The target is a DUF4304 domain-containing protein from Alphaproteobacteria.

Target sequence: MFDAQAIDETALRRGFQRKGKTYWMRRTDDFVQLVNLQGSAWSSSQTYLNFGMWPLALGEPKSLAESKMMFRTRAEDLGAADPDALFDAADRLQSLRDLRAALAARSVSGLVSVELRRLLDG

Starting binder sequence: MTREEVLKKIKKDLKKGKYDIEGHAKLAKKVIKKKAEKYRKTKNEKILEEIENFKKRLFKVLAPVYEGTSFFRDFKENFKELIEKLVNQ

Here is the predicted structure of the unmutated complex.
């Protein structure tokens, strides 16, 4: 179970801004990066720590909803056991080059939209 | 929505790159809740077969996109758990 206060402390130190109670956002040269603490649709006792990215090369995102991000992953899929590890992974994924390399090396996994895949391949 | 309509919508969404597993879960849960209620009222074992068939087909539709992710592992575990809860209610 992730702790929103612990997330907030490390997110703020790394230049994320809190957006409401459960969303944290940072802008890099290539991405809007989003972290959110999500309650499970299956069980009220389960939460997920999500990480998502929107590539700025495709314009500004119309929505910061986690489900609309073009790269979507979770702490577990990043191998992150705690919030610090998740934000370390986010720090390593700040450019298109970073994401391309990490996916090619299989050091991260996640859902990559068709549009983002085309951008990474191009 | 019927079982067939849900599977068709999910296939269509995934072909377009719309990976809305949360919305897809919501649709699938509605199907199972309705079927499980009928099972509990009638004890018709064919309904259990329909539920199991739907689950197998649903996982086959999702697997090409989601295999190897925590999204799919959590989906599968929770969906199975929901079925057990509802049919034994």
């Amino acid at each position: 179970m992730f702790d929103a206060q612990a997330i907030d402390e490390t997110a703020l130190r790394r230049g994320f801004q809190r957006k409401g109670k459960t969303y944290w956002m940072r802008r890099t040269d290539d991405f809007v990066q989003l972290v959110n603490l999500q309650g499970s649709a299956w069980s009220s006792s389960q939460t997920y720590l999500n990480f998502g990215m929107w590539p700025l090369a495709l314009g500004e995102p119309k929505s910061l909803a986690e489900s609309k991000m073009m790269f979507r992953t979770r702490a577990e899929d990043l191998g992150a056991a705690d919030p610090d590890a998740l934000f370390d992974a986010a720090d390593r994924l700040q450019s298109l080059r970073d994401l391309r390399a990490a996916l090619a090396a299989r050091s991260v996994s996640g859902l990559v939209s068709v549009e983002l895949r085309r951008l990474l391949d191009g | 929505m019927t079982r067939e309509e849900v599977l068709k919508k999910i296939k269509k969404d995934l072909k377009k790159g719309k990976y809305d597993i949360e919305g897809h879960a919501k649709l699938a849960k509605k199907v199972i809740k309705k079927k499980a209620e009928k099972y509990r009222k009638t004890k018709n074992e064919k309904i259990l077969e329909e539920i199991e068939n739907f689950k197998k087909r649903l996982f086959k539709v999702l697997a090409p996109v989601y295999e190897g992710t925590s999204f799919f592992r959590d989906f599968k575990e929770n969906f199975k758990e929901l079925i057990e809860k509802l049919v034994n209610q």

All structures and binding outcomes here are computational predictions rather than measurements.

## Variant 1: Asn78Asp

Asn78, on binder helix 4, rests against target Trp42. After Asn78Asp, the interface is predicted to be less stable, and the starting design remains the running best. The variant cannot be placed reliably on the target; perhaps a charge is poorly tolerated beside the indole ring.

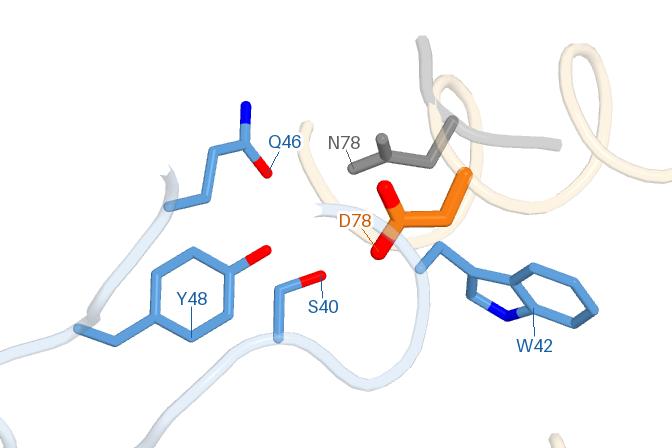
Asn78Asp near target Trp42, Gln46 and Tyr48, with the old side chain gray, the new one orange and target residues blue. Each close-up shows one of several predicted models, with close polar atoms joined by dashes; the text goes by what most predictions agree on, which may be fewer bonds.

## Variant 2: Tyr19Thr

Tyr19, in a binder loop, touches target Leu111 and hydrogen-bonds through its backbone to target Arg72. Relative to the running best, Tyr19Thr greatly strengthens the predicted association and is carried forward.

Threonine gives up Leu111 but keeps the backbone bond and adds a side-chain bond to Arg72, which may anchor the loop. Binder Glu22 also shifts, leaving its salt bridge with target Arg72 and the like-charged target Glu66 to meet target Ala41 and Tyr48.

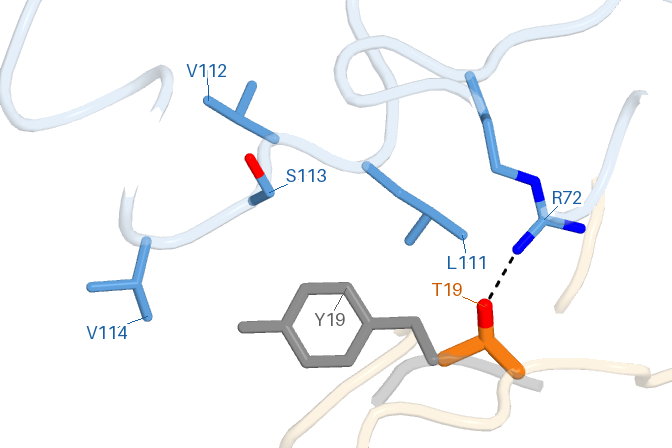
Tyr19Thr beside target Arg72 and Leu111.

## Variant 3: Asn78Val

Binder Asn78 now hydrogen-bonds to target Gln46 as well as touching Trp42. The modelled grip of the Asn78Val variant loosens sharply, and no dependable pose emerges. Valine's side chain cannot hydrogen-bond and its branching suits helices poorly, either of which may contribute.

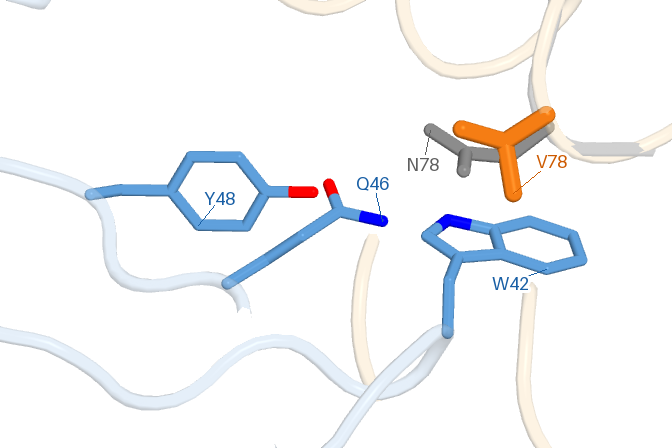
Asn78Val, overlaid on the earlier pose, near target Trp42, Gln46 and Tyr48.

## Variant 4: Val65Tyr

Val65, on binder helix 3, only grazes target Leu111. With Val65Tyr, predicted binding goes down. Tyrosine makes the same marginal contact, so the contacts do not explain the loss.

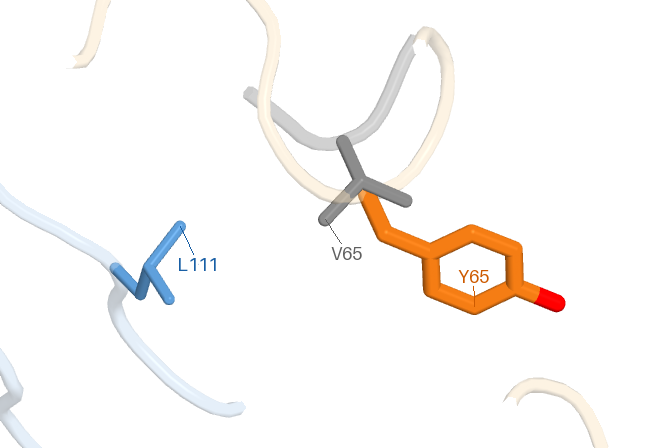
Val65Tyr near target Leu111.

## Variant 5: Lys26Arg + Phe71His

Lys26, on binder helix 2, touches target Ala41, while Phe71, on helix 4, lies against target Arg72, Thr73, Arg74 and Leu111. After Lys26Arg + Phe71His, the computed interface is much less stable. The pose is uncertain; losing the broadly packed phenyl ring is a plausible cause, but this variant cannot separate the edits.

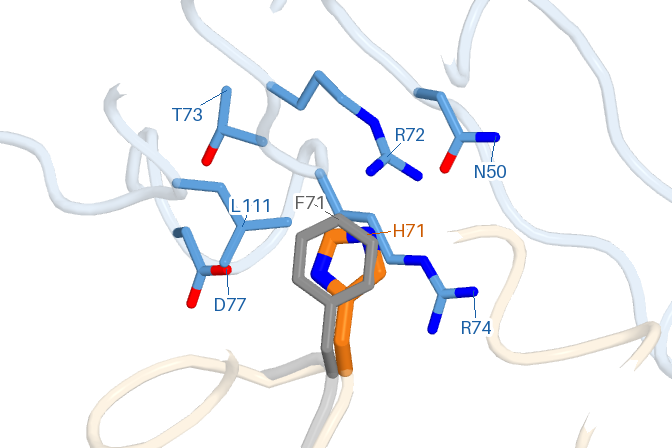
Phe71His among target Arg72, Thr73, Arg74 and Leu111.

## Variant 6: Val65Met + Asn78Phe

Binder Val65 brushes target Leu111, and binder Asn78 meets target Trp42 and Gln46. Against the running best, Val65Met + Asn78Phe greatly weakens the predicted association. No reliable pose results, as with the earlier replacements of Asn78, which suggests that its amide matters, although methionine may share the blame.

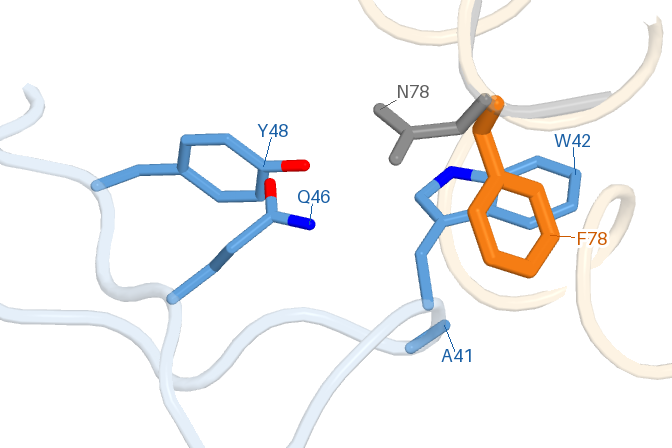
Asn78Phe, overlaid on the earlier pose, near target Trp42, Gln46 and Tyr48.

## Variant 7: Glu22Val

Glu22, on binder helix 2, touches target Ala41 and Tyr48, hydrogen-bonds to the Ala41 backbone and forms a salt bridge with target Arg74. With Glu22Val, the predicted grip loosens. Valine touches only target Gln38, and the missing polar bonds probably account for the loss. Binder Lys26 also leaves Ala41, and binder Asn78 loses its bond to target Gln46.

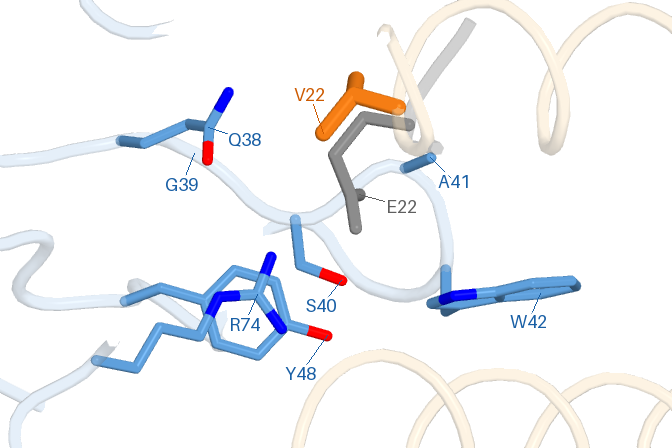
Glu22Val near target Gln38, Ala41, Tyr48 and Arg74.

## Variant 8: Glu22Ser + Phe75Leu

Binder Glu22 bonds to target Ala41 and Arg74, while Phe75, on binder helix 4, leans on target Trp42. With Glu22Ser + Phe75Leu, computed binding falls steeply. Serine scarcely reaches target Gln38, leucine makes no lasting contact, and binder Ala25 loses Trp42. Both replacements may be too short, though their effects cannot be separated.

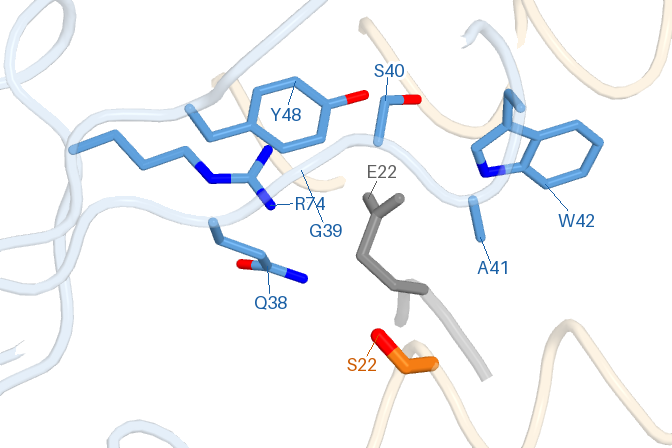
Glu22Ser near target Gln38, Ala41 and Arg74.

## Variant 9: Val65Trp

Val65Trp places a bulky indole where binder Val65 skims target Leu111. The interface is predicted to be far less stable. Tryptophan still hardly meets Leu111. Binder Asp74 gains a salt bridge to target Arg74, but it and binder Asn78 lose hydrogen bonds to target Tyr48 and Gln46, respectively. The bulk may displace helix 4.

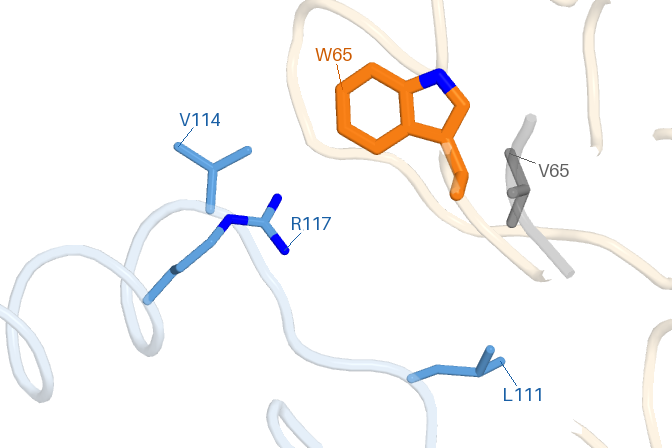
Val65Trp near target Leu111, Val114 and Arg117.

## Variant 10: Phe71His

Phe71His, now alone, changes the binder ring that lies against target Arg72, Thr73, Arg74 and Leu111. The modelled association is much weaker than that of the running best, with no trustworthy pose. This edit thus suffices for a large loss without Lys26Arg, probably because the smaller, more polar histidine covers this patch poorly.

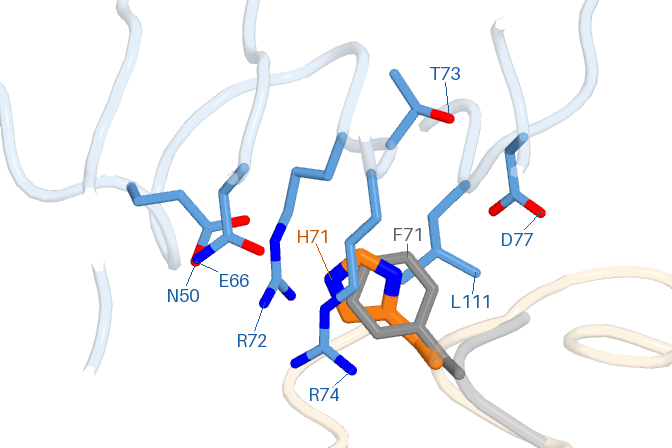
Phe71His near target Asn50, Arg72, Arg74 and Leu111.

## Variant 11: Lys29Asn

Lys29, on binder helix 2, lies against target Trp42 and hydrogen-bonds to the backbone of target Ala41. The expected grip of the Lys29Asn variant loosens greatly, and its placement is unresolved. Asparagine probably lacks the length to both cover the ring and reach the backbone.

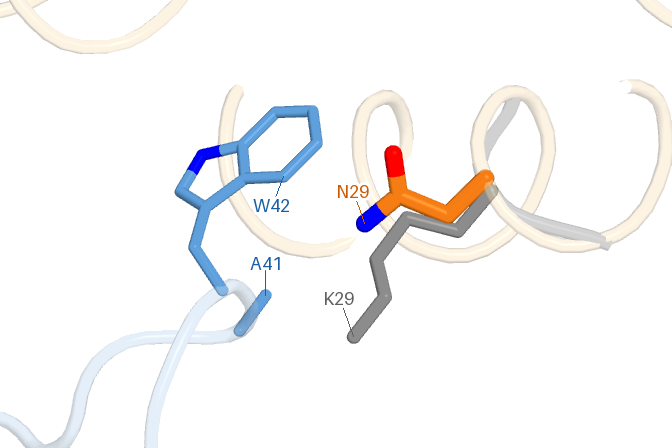
Lys29Asn, overlaid on the earlier pose, beside target Ala41 and Trp42.

## Variant 12: Glu22Trp

Glu22Trp removes the binder carboxylate that bonds to target Ala41 and Arg74. Predicted binding drops sharply. Tryptophan touches target Gln38, Ala41, Trp42 and Tyr48 and hydrogen-bonds to Gln38, but binder Lys26 and Asn78 lose the same contacts as with Glu22Val. Broader packing apparently cannot replace bonding to the target backbone.

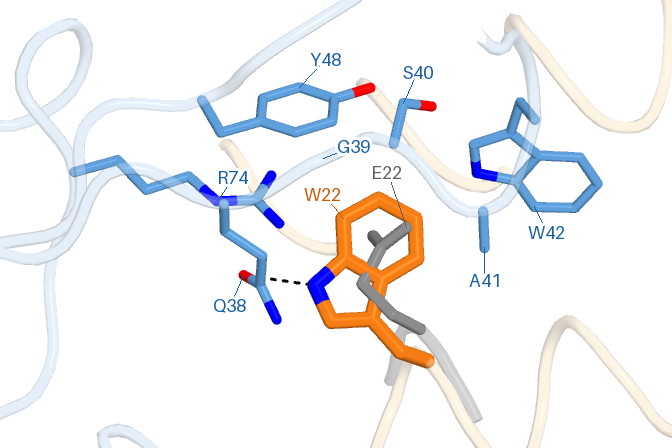
Glu22Trp among target Gln38, Ala41, Trp42 and Tyr48.

## Variant 13: Glu22Asn + Ser70Ala

Binder Glu22 engages target Ala41, Tyr48 and Arg74. Ser70, on binder helix 4, touches target Glu76 and bonds to target Asp77 through both backbone and side chain. After Glu22Asn + Ser70Ala, the predicted interface is more stable, and both edits join the running best.

Asn22 hydrogen-bonds to the backbones of target Gly39 and Ala41 and touches Gln38. Ala70 keeps the Glu76 contact and the backbone bond to Asp77, and adds packing against Arg74. Binder Lys29 gains a bond to the target Trp42 backbone, while binder Asp74 trades its Tyr48 hydrogen bond for a salt bridge to Arg74. An amide, which both donates and accepts hydrogen bonds, plausibly suits exposed backbone, but neither edit is isolated.

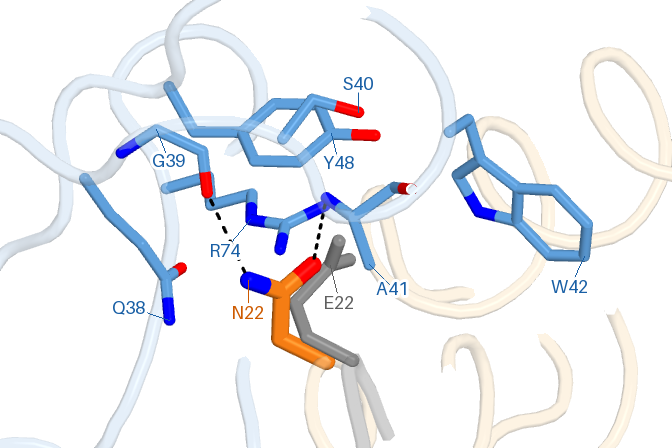
Glu22Asn beside target Gln38, Gly39 and Ala41.

## Variant 14: Ala25Gly

Ala25, on binder helix 2, sits against target Trp42. Relative to the running best, Ala25Gly weakens the computed association. Glycine makes no persistent contact, and binder Asn22 loses its bonds to the target backbone. The methyl group probably both fills space and steadies the helix.

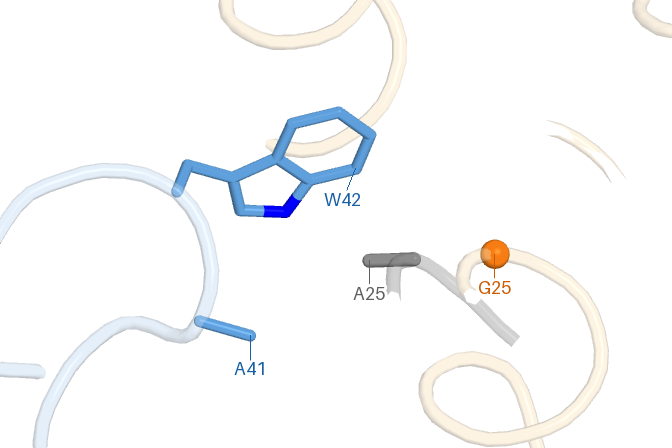
Ala25Gly beside target Ala41 and Trp42.

## Variant 15: Tyr66Lys

Tyr66, on binder helix 3, rests on target Leu111. With Tyr66Lys, the modelled grip becomes far looser. Lysine only brushes Leu111, and losses elsewhere include the salt bridge from binder Arg73 to target Glu76. A flexible, charged chain probably covers leucine less well than a ring does.

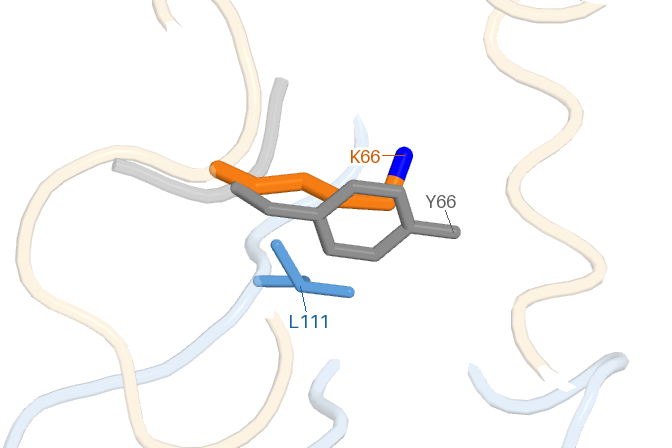
Tyr66Lys near target Leu111.

## Variant 16: Glu67Lys

Glu67, in a binder loop, has no sustained contact with the target. With Glu67Lys, predicted binding stays about level, and the edit is not kept. Lysine also finds no partner, which probably explains why reversing the charge matters little.

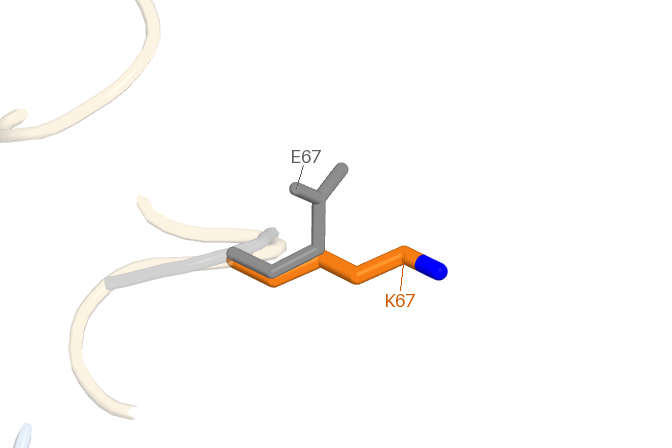
Glu67Lys, with no target residue close enough to draw.

## Variant 17: Lys29Asp + Leu82Ile

Binder Lys29 bonds to the backbones of target Ala41 and Trp42 and, like Leu82 on binder helix 4, lies against Trp42. After Lys29Asp + Leu82Ile, the modelled interface is less stable. Both new residues touch Trp42, and aspartate hydrogen-bonds to it, but the backbone bonds vanish and binder Asn22 and Lys26 stop packing against Ala41. Losing lysine's reach would fit the Lys29Asn result, although isoleucine may contribute.

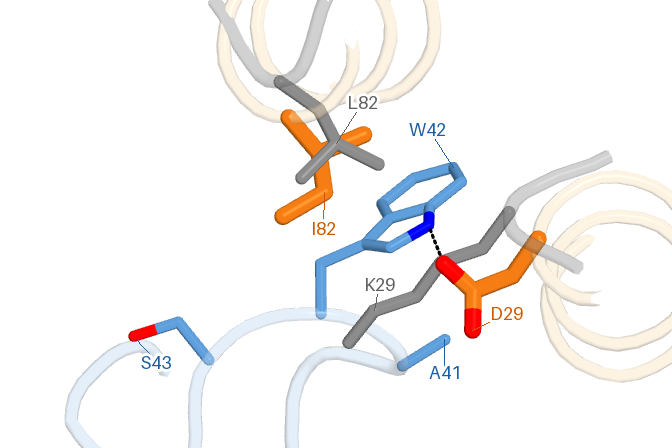
Lys29Asp + Leu82Ile near target Ala41, Trp42 and Ser43.

## Variant 18: Asp74Asn + Phe79Ala

On binder helix 4, Asp74 touches target Tyr48 and pairs with target Arg74 but lies near the like-charged target Glu76, while Phe79 touches target Trp42. Asp74Asn + Phe79Ala strengthens the predicted association and becomes the running best.

Asn74 keeps Tyr48 and hydrogen-bonds to both Arg74 and Glu76. Ala79 still touches Trp42, now joined by binder Ile32, although binder Lys26 loses target Ala41 and binder Arg73 its bridge to Glu76. Relieved repulsion, a better fit around the indole, or both may explain the gain.

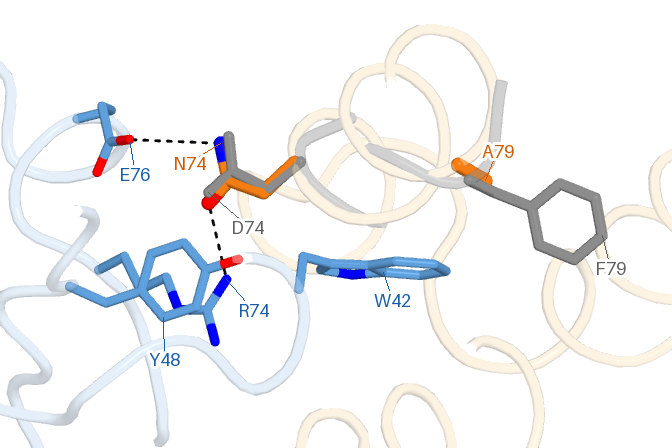
Asp74Asn + Phe79Ala near target Trp42, Tyr48, Arg74 and Glu76.

## Variant 19: Asn22Gln + Ala79Met

Binder Asn22 bonds to the backbones of target Gly39 and Ala41, and binder Ala79 touches target Trp42. With Asn22Gln + Ala79Met, the predicted grip neither tightens nor loosens appreciably, so the running best stands. Glutamine preserves those bonds and reaches target Tyr48, while methionine retains Trp42. Binder Lys26 regains Ala41 as binder Ile32 loses Trp42, so the changes may balance.

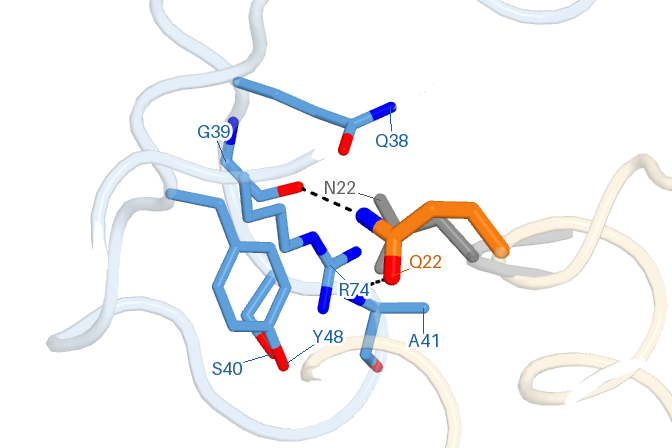
Asn22Gln beside target Gly39, Ala41 and Tyr48.

## The final design and the target's preferences

The best design overall is variant 18, which carries Tyr19Thr + Glu22Asn + Ser70Ala + Asp74Asn + Phe79Ala. It is predicted to bind far better than the start, with a confidently modelled interface.

Final binder sequence: MTREEVLKKIKKDLKKGKTDINGHAKLAKKVIKKKAEKYRKTKNEKILEEIENFKKRLFKVLAPVYEGTAFFRNFKENAKELIEKLVNQ

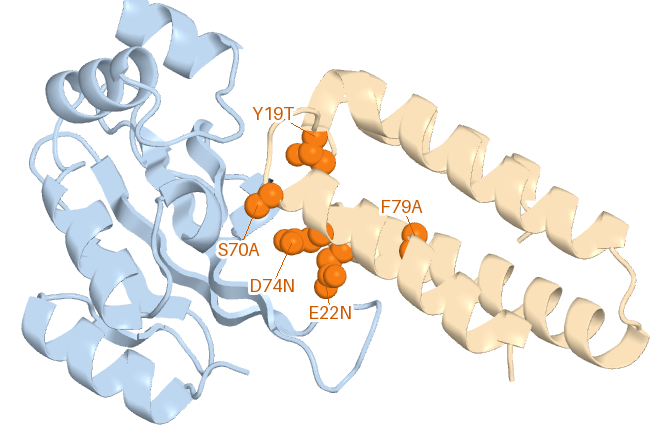
The final complex, with the target pale blue, the binder pale orange and side chains that differ from the start as orange spheres.

The predictions favor a binder that surrounds target Trp42, here with Ala25, Lys29, Ile32, Phe75, Asn78, Ala79 and Leu82. Position 25 appears to need its methyl group, position 29 a long hydrogen-bond donor and position 78 a neutral amide, whereas position 79 accommodates different sizes. On the patch around target Leu111, the aromatic binder residues Tyr66 and Phe71 are favored.

Elsewhere, the predictions favor neutral hydrogen-bonding groups: threonine at binder position 19 for target Arg72, an amide at 22 for the target backbone at Gly39 and Ala41, and asparagine at 74 between target Arg74 and Glu76. Support for the last two, as for alanine at 70, comes only from paired edits. The predictions disfavor enlarging binder Val65, placing hydrophobic residues at 22 or 78, charging 66 or 78, shortening Ala25 or Lys29, and exchanging Phe71 for histidine.